Editing a nanobody against a Caenispirillum salinarum nucleotidyl transferase domain

The target was a polymerase nucleotidyl transferase domain-containing protein from Caenispirillum salinarum, possibly represented here by a single domain.

Target sequence: MDVVRERQVAARRARAVAAARAIAAEHAALGIETWVFGSLVSGRFGVASDLDLAVRCPHARKYAIESRAQEIAGDIPVEIAYLDELREPWTSRILSEMVDAASLR

Starting nanobody: QVQLQESGGGLVQAGGSLRLSCAASGSISSANIVGWYRQAPGKQREFVAISLSGGPLYAGSVKGRFTISRDNAKNTVYLQMNSLEPEDTAVYYCNVRRGGVGYWGQGTQVTVSA

The site combined a helical stretch of the target, around T91 to E97, with loop residues including E33, W35, R56, L83 and M98 to D100. Initially, the nanobody's framework met the helix, CDR1 touched target W35 and M98, CDR2 reached target E33, W35, R56 and L95, and CDR3 bonded to the target backbone from S96 to M98.

All structures were computed, and every verdict on binding is a prediction drawn from a modelled interface, not a measurement. Each candidate was made from the best design so far, the incumbent, and compared with it. Numbering is sequential along each chain and follows no antibody scheme. Edited residues are always the binder's.

(1) R97K changed a CDR3 arginine that hydrogen-bonded to the backbone of target S96, E97 and M98. The edit was predicted to stabilize the complex and was carried forward. Lysine bonded instead to the backbone of target L95, S96 and M98. Its compact charged tip probably fitted the carbonyls at the end of the helix better than arginine's broad, flat group.

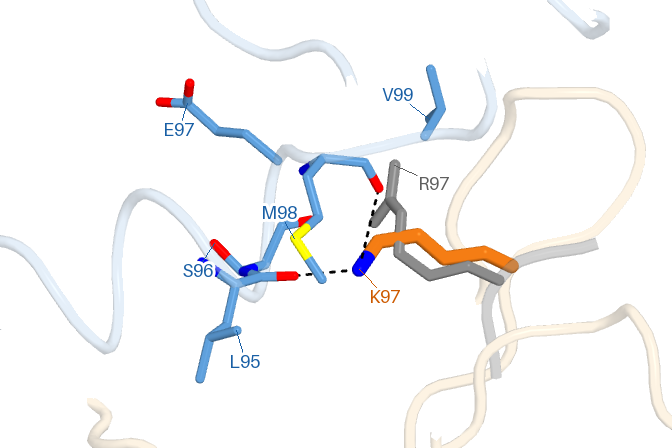
R97K beside target L95 to V99, with the old side chain in gray, the new one in orange and target residues in blue. These views use one predicted model apiece and draw its polar contacts as dashes; the discussion ignores those that don't recur across predictions.

(2) G99D replaced a CDR3 glycine that only grazed target S103 and R105. The modelled interaction was essentially unchanged, and the incumbent stayed. Aspartate merely brushed target S103, apparently finding no partner for its charge.

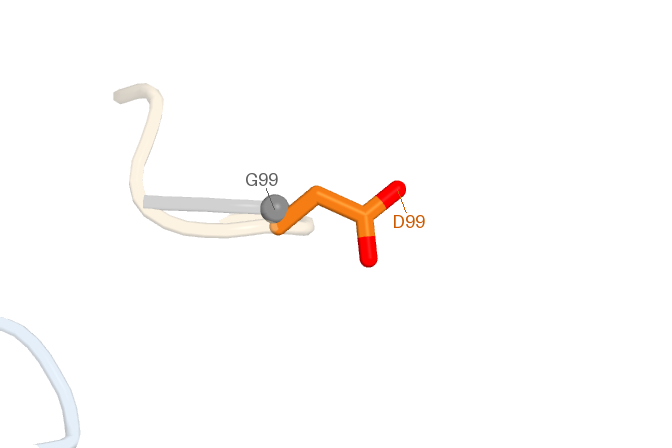
G99D, with no target residue near enough to be drawn.

(3) I33W+G54L altered a CDR1 isoleucine resting on target W35 and a CDR2 glycine whose backbone bonded to target E33. The modelled interaction got weaker. Tryptophan touched target W35 and M98, and leucine kept the backbone bond, but binder Y37 and K97 lost contacts with the helix. The added bulk may have eased the nanobody away from it.

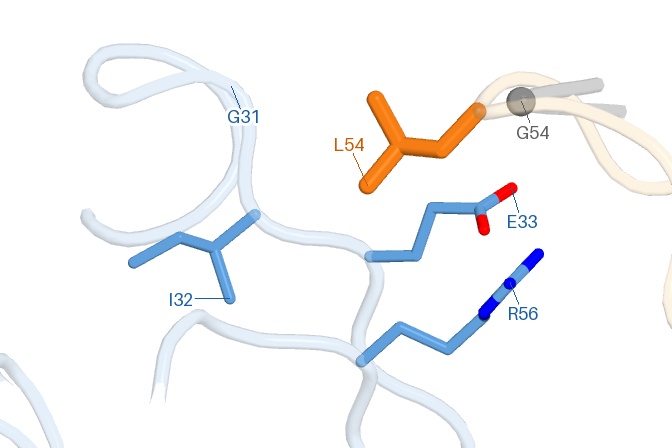
G54L with target G31, I32, E33 and R56.

(4) S53P+L57M changed a CDR2 serine hydrogen-bonded to target E33 and a leucine lying against target R56 and L83. The modelled interaction grew stronger, and this candidate became the incumbent. Proline gave up the hydrogen bond, while methionine kept leucine's partners and also reached target L95. A flexible, unbranched chain plausibly filled this hydrophobic patch better, although proline's stiffening of the loop may also have contributed.

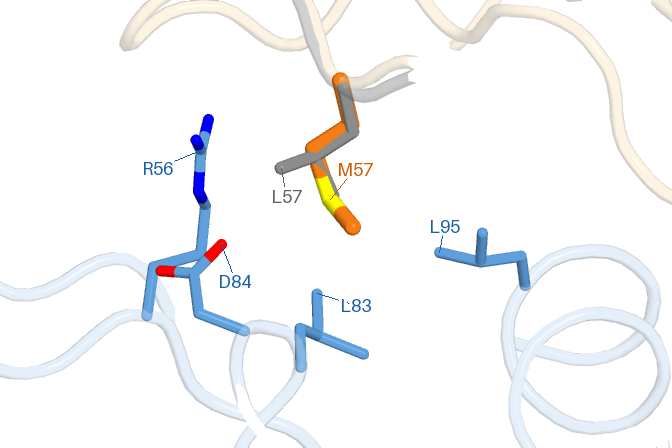
L57M with target R56, L83, D84 and L95.

(5) G55L+P56L replaced a CDR2 glycine whose backbone bonded to target R56 and a proline that skimmed the same residue. Together they were predicted to destabilize the complex. Binder L55 touched the arginine without the bond, L56 made no lasting contact, and M57 lost target R56 and L83. The turn probably could not hold its shape with these side chains.

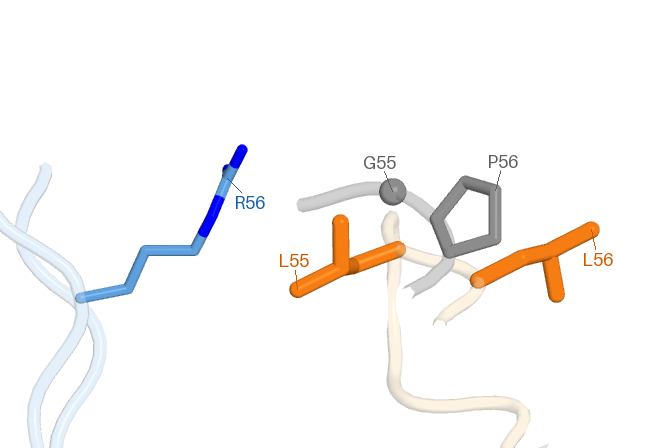
G55L+P56L beside target R56.

(6) I33A+I50P+G99D+G102I edited all three CDRs. Binder I33 had touched target W35 and I50 target L95, while G99 grazed target S103 and G102 had no stable partner. The combination was predicted to stabilize the complex, and all four edits were kept. Alanine and proline preserved the existing contacts, and the new isoleucine lay against target E97 and V99. Binder N32 gained target W35 and D100, while Y37 traded a bond to target S96 for contact with L95. Smaller side chains may have allowed closer seating as I102 covered new surface, but no edit could be credited individually.

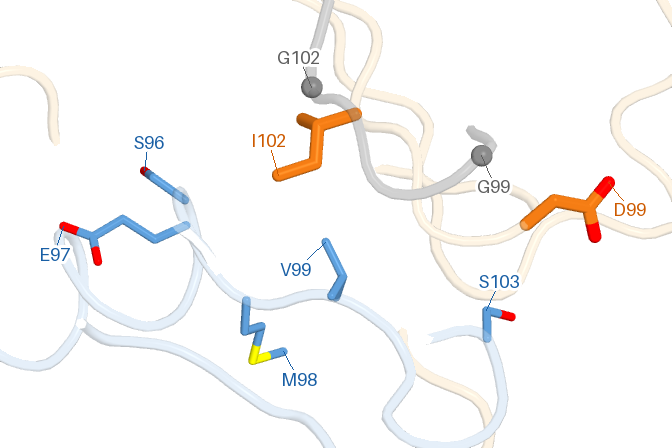
G102I and G99D with target S96 to V99 and S103.

(7) N32I changed the CDR1 asparagine lying against target W35 and D100. Predicted stability hardly moved, so asparagine remained. Isoleucine touched the same residues, while binder L52 lost target R56. A polar side chain was evidently not essential here.

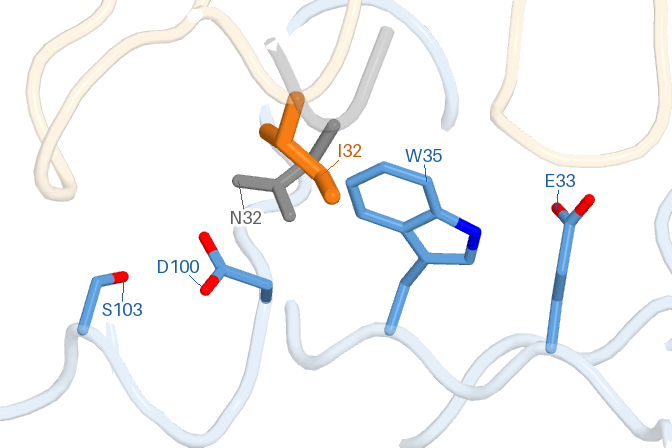
N32I with target E33, W35, D100 and S103.

(8) P50T+P53A+G54R+I102L replaced the prolines touching target L95 and E33, the glycine now skimming target R56, and the isoleucine on target E97 and V99. The modelled interaction became much weaker. Binder A53 and R54 made backbone bonds to target E33, and R54 also bonded to target G31. However, L102 only brushed target S96, and binder Y37, F47 and L52 each lost contact with a partner. The new bonds apparently did not repay the lost packing.

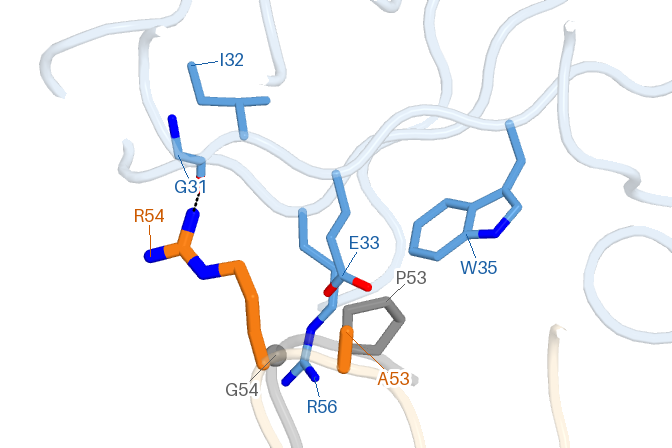
G54R and P53A with target G31, I32, E33, W35 and R56.

(9) N32W+G54A+P56I+G100I changed the asparagine on target W35 and D100, the glycine and proline near target R56, and a CDR3 glycine grazing target V99 and S103. Marked destabilization was predicted. Tryptophan added target V99, alanine bonded to target E33 through its backbone, and I100 rested on target S103. Yet binder G55 lost its bond to target R56, and K97 its bond to target S96. Gains at the rim seemed to come at the expense of central bonds.

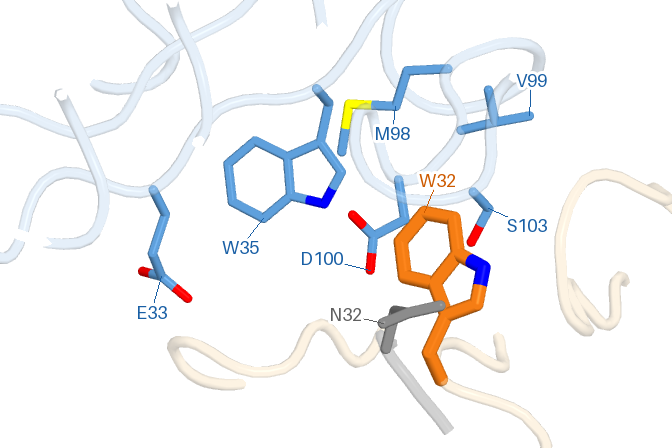
N32W with target E33, W35, M98, V99, D100 and S103.

(10) G55L, now alone, replaced the glycine bonded through its backbone to target R56. The modelled interaction weakened sharply. No reliable binding arrangement emerged, so contacts could not be assigned. Glycine can adopt backbone angles unfavorable to other residues, and this turn may have depended on that freedom.

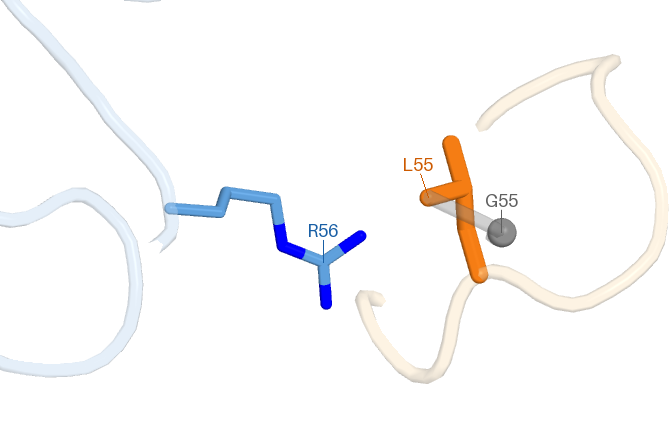
G55L beside target R56, with the variant overlaid on the earlier design's pose.

(11) A33P+G54D+D99L+G100F altered the alanine on target W35 and residues loosely adjoining target R56, V99 and S103. The set was predicted to destabilize the complex severely. Its placement on the target was uncertain, leaving the cause unresolved, although aspartate near the acidic target E33 could have been unfavorable.

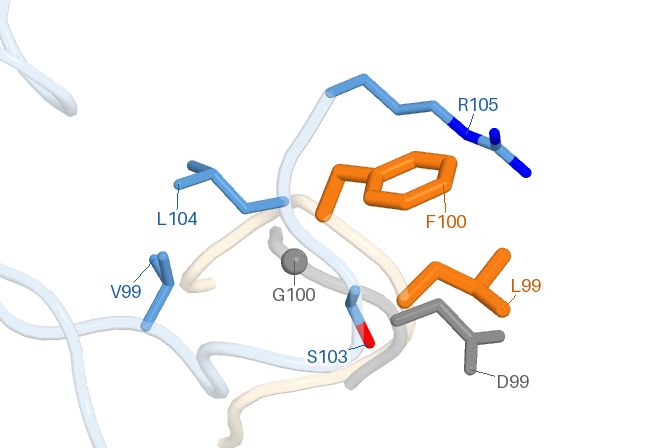
G100F and D99L with target V99, S103, L104 and R105, superimposed on the earlier design's pose.

(12) V34A+G55R+M57I+D99K changed a CDR1 valine without lasting target contact, the glycine bonded to target R56, the methionine spanning target R56, L83 and L95, and the aspartate near target S103. A much weaker modelled interaction resulted. Arginine retained the backbone bond, but isoleucine reached only target R56, and binder K97 lost its bond to target S96. The shorter, branched residue at 57 probably left the leucine patch uncovered, and R55 placed a positive charge near the target's arginine.

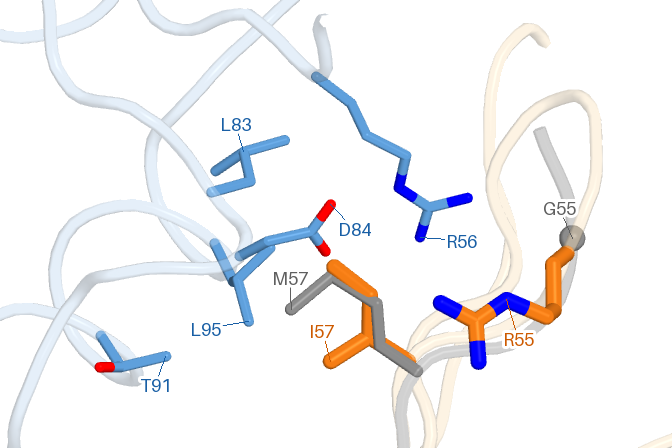
M57I and G55R with target R56, L83, D84, T91 and L95.

(13) L52I+K97N replaced a CDR2 leucine touching target R56 and M98, and the lysine bonded to the backbone of target L95, S96 and M98. The pair was predicted to destabilize the complex greatly. The nanobody shifted: isoleucine met target W35 and M98, asparagine bonded to the backbone of target S96 and E97, and binder N32 left target W35 and D100. Asparagine likely lacked the reach and charge to stand in for lysine, though L52I may have shared responsibility.

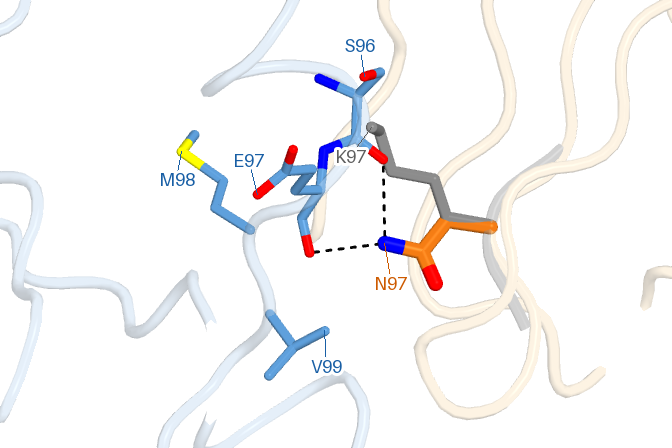
K97N with target S96 to V99, the old binder overlaid on the new pose.

(14) A33L+P50W enlarged the small residues facing target W35 and L95, respectively. The modelled interaction got far weaker. Tryptophan still touched target L95, but leucine lost target W35, binder N32 lost target W35 and D100, and Y37 lost its bond to the backbone of target L95. The larger side chains probably wedged the surfaces apart.

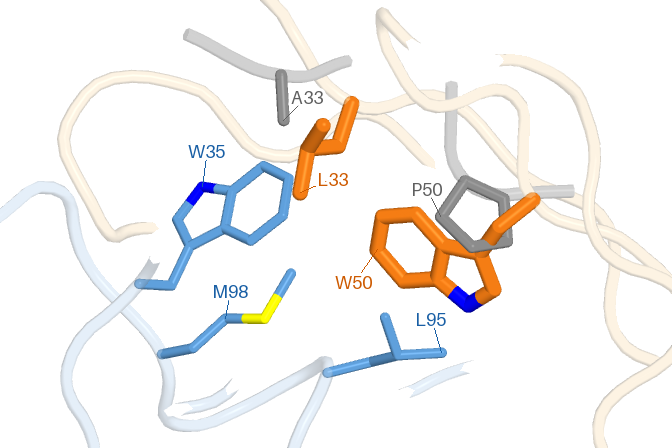
P50W+A33L with target W35, L95 and M98.

(15) M57I+K97N changed the methionine on target R56, L83 and L95 and the lysine bonded to the end of the helix. Predicted stability fell steeply. Isoleucine again touched only target R56, while asparagine bonded only to the backbone of target M98 and leaned on V99. Both edits shortened a long side chain, which suggested that reach mattered, though neither was tested alone.

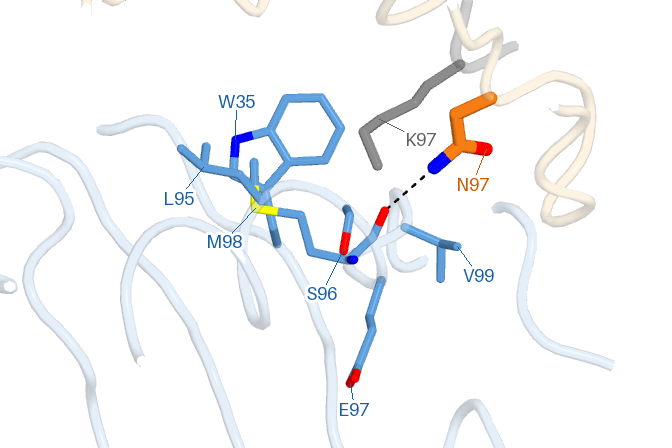
K97N with target W35 and L95 to V99.

(16) N32S+P56G+D99E+G100D altered the asparagine on target W35 and D100, the proline near target R56, and the CDR3 pair near target V99 and S103. The complex was predicted to be far less stable. No dependable arrangement was found. A looser CDR2 turn or extra negative charge near target D100 might have contributed, but there were no contacts to judge by.

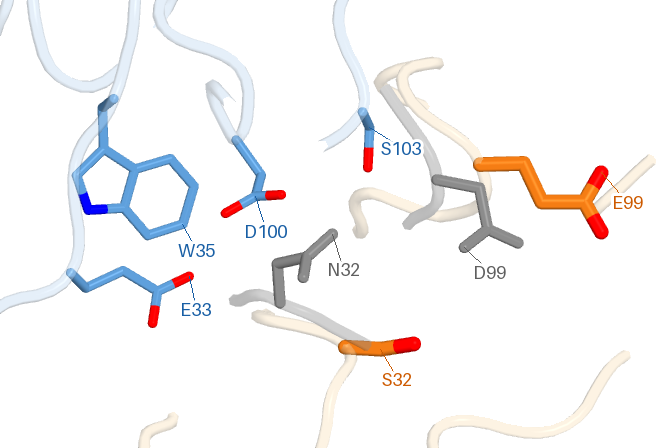
N32S and D99E with target E33, W35, D100 and S103, overlaid on the earlier design's pose.

(17) N32H+G54E+P56W+G100I replaced that same asparagine, the glycine and proline skimming target R56, and the glycine near target V99 and S103. The modelled interaction was greatly weakened. The nanobody could not be placed with confidence, so crowding in the loops was only a possible explanation.

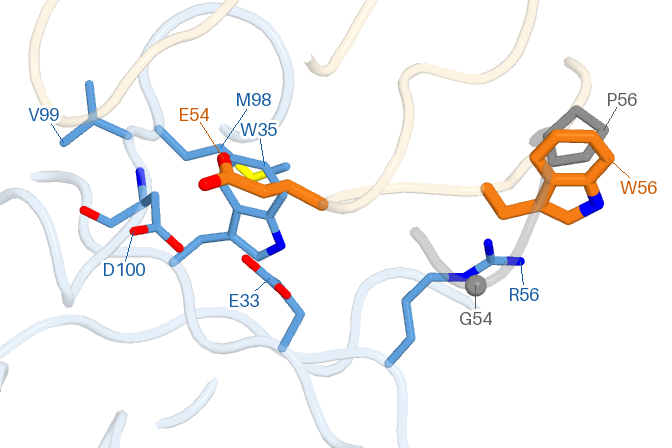
P56W and G54E with target E33, W35, R56 and M98 to D100, superimposed on the earlier design's pose.

(18) N32R+P50K+P56W+D99P changed residues touching target W35 and D100, touching target L95, and grazing target R56 and S103. These edits were predicted to destabilize the complex strongly. The binding geometry was again unresolved. Burying lysine against a leucine would be costly, but its effect could not be separated from the others.

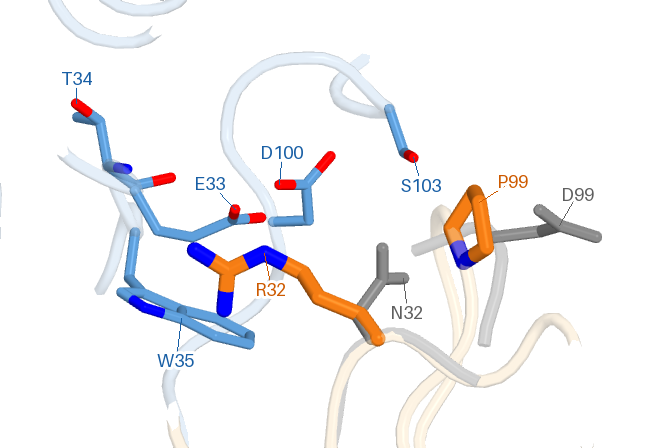
N32R and D99P with target E33, T34, W35, D100 and S103, overlaid on the earlier design's pose.

Candidate 6 was the best design overall, carrying I33A+I50P+S53P+L57M+R97K+G99D+G102I. Its modelled interaction was far stronger than the starting design's, and its interface was predicted with confidence.

Final nanobody: QVQLQESGGGLVQAGGSLRLSCAASGSISSANAVGWYRQAPGKQREFVAPSLPGGPMYAGSVKGRFTISRDNAKNTVYLQMNSLEPEDTAVYYCNVKRDGVIYWGQGTQVTVSA

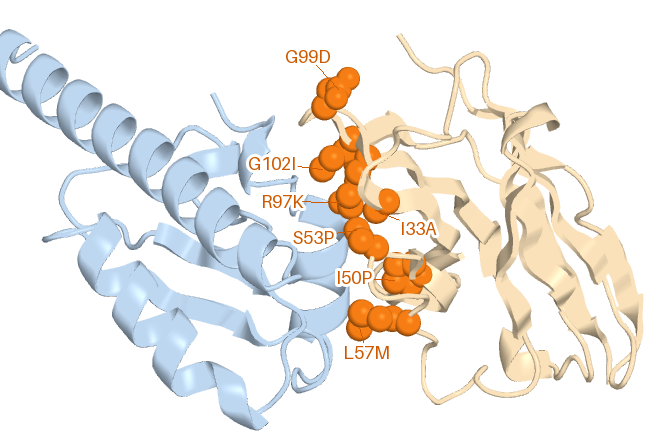
The final complex, with the target in pale blue, the binder in pale orange and side chains differing from the start as orange spheres.

The predictions favored a binder built around the target's helix and the backbone just beyond it. Lysine at binder position 97, the only edit to improve the prediction in isolation, bonded to target L95, S96 and M98. Binder Y37, P50 and M57 surrounded target L95, with the long, unbranched methionine also covering target R56 and L83. The unedited framework residues F47 and W104 lay along the helix. Small A33 against target W35, L52 against target R56 and M98, P53 against target E33, and hydrophobic I102 against target E97 and V99 completed the favored surface, although the edits among these were only tested in combination. Position 32 accepted asparagine or isoleucine, and position 99 glycine or aspartate.

The predictions most directly disfavored replacing binder G55, whose backbone bonded to target R56, with leucine. With less certainty, because the edits came in groups, they argued against substituting binder G54, P56 or G100, placing bulky residues at 33 and 50, and shortening the side chains at 57 and 97. New contacts at the rim were not favored when they came with a loss of close fit at the center.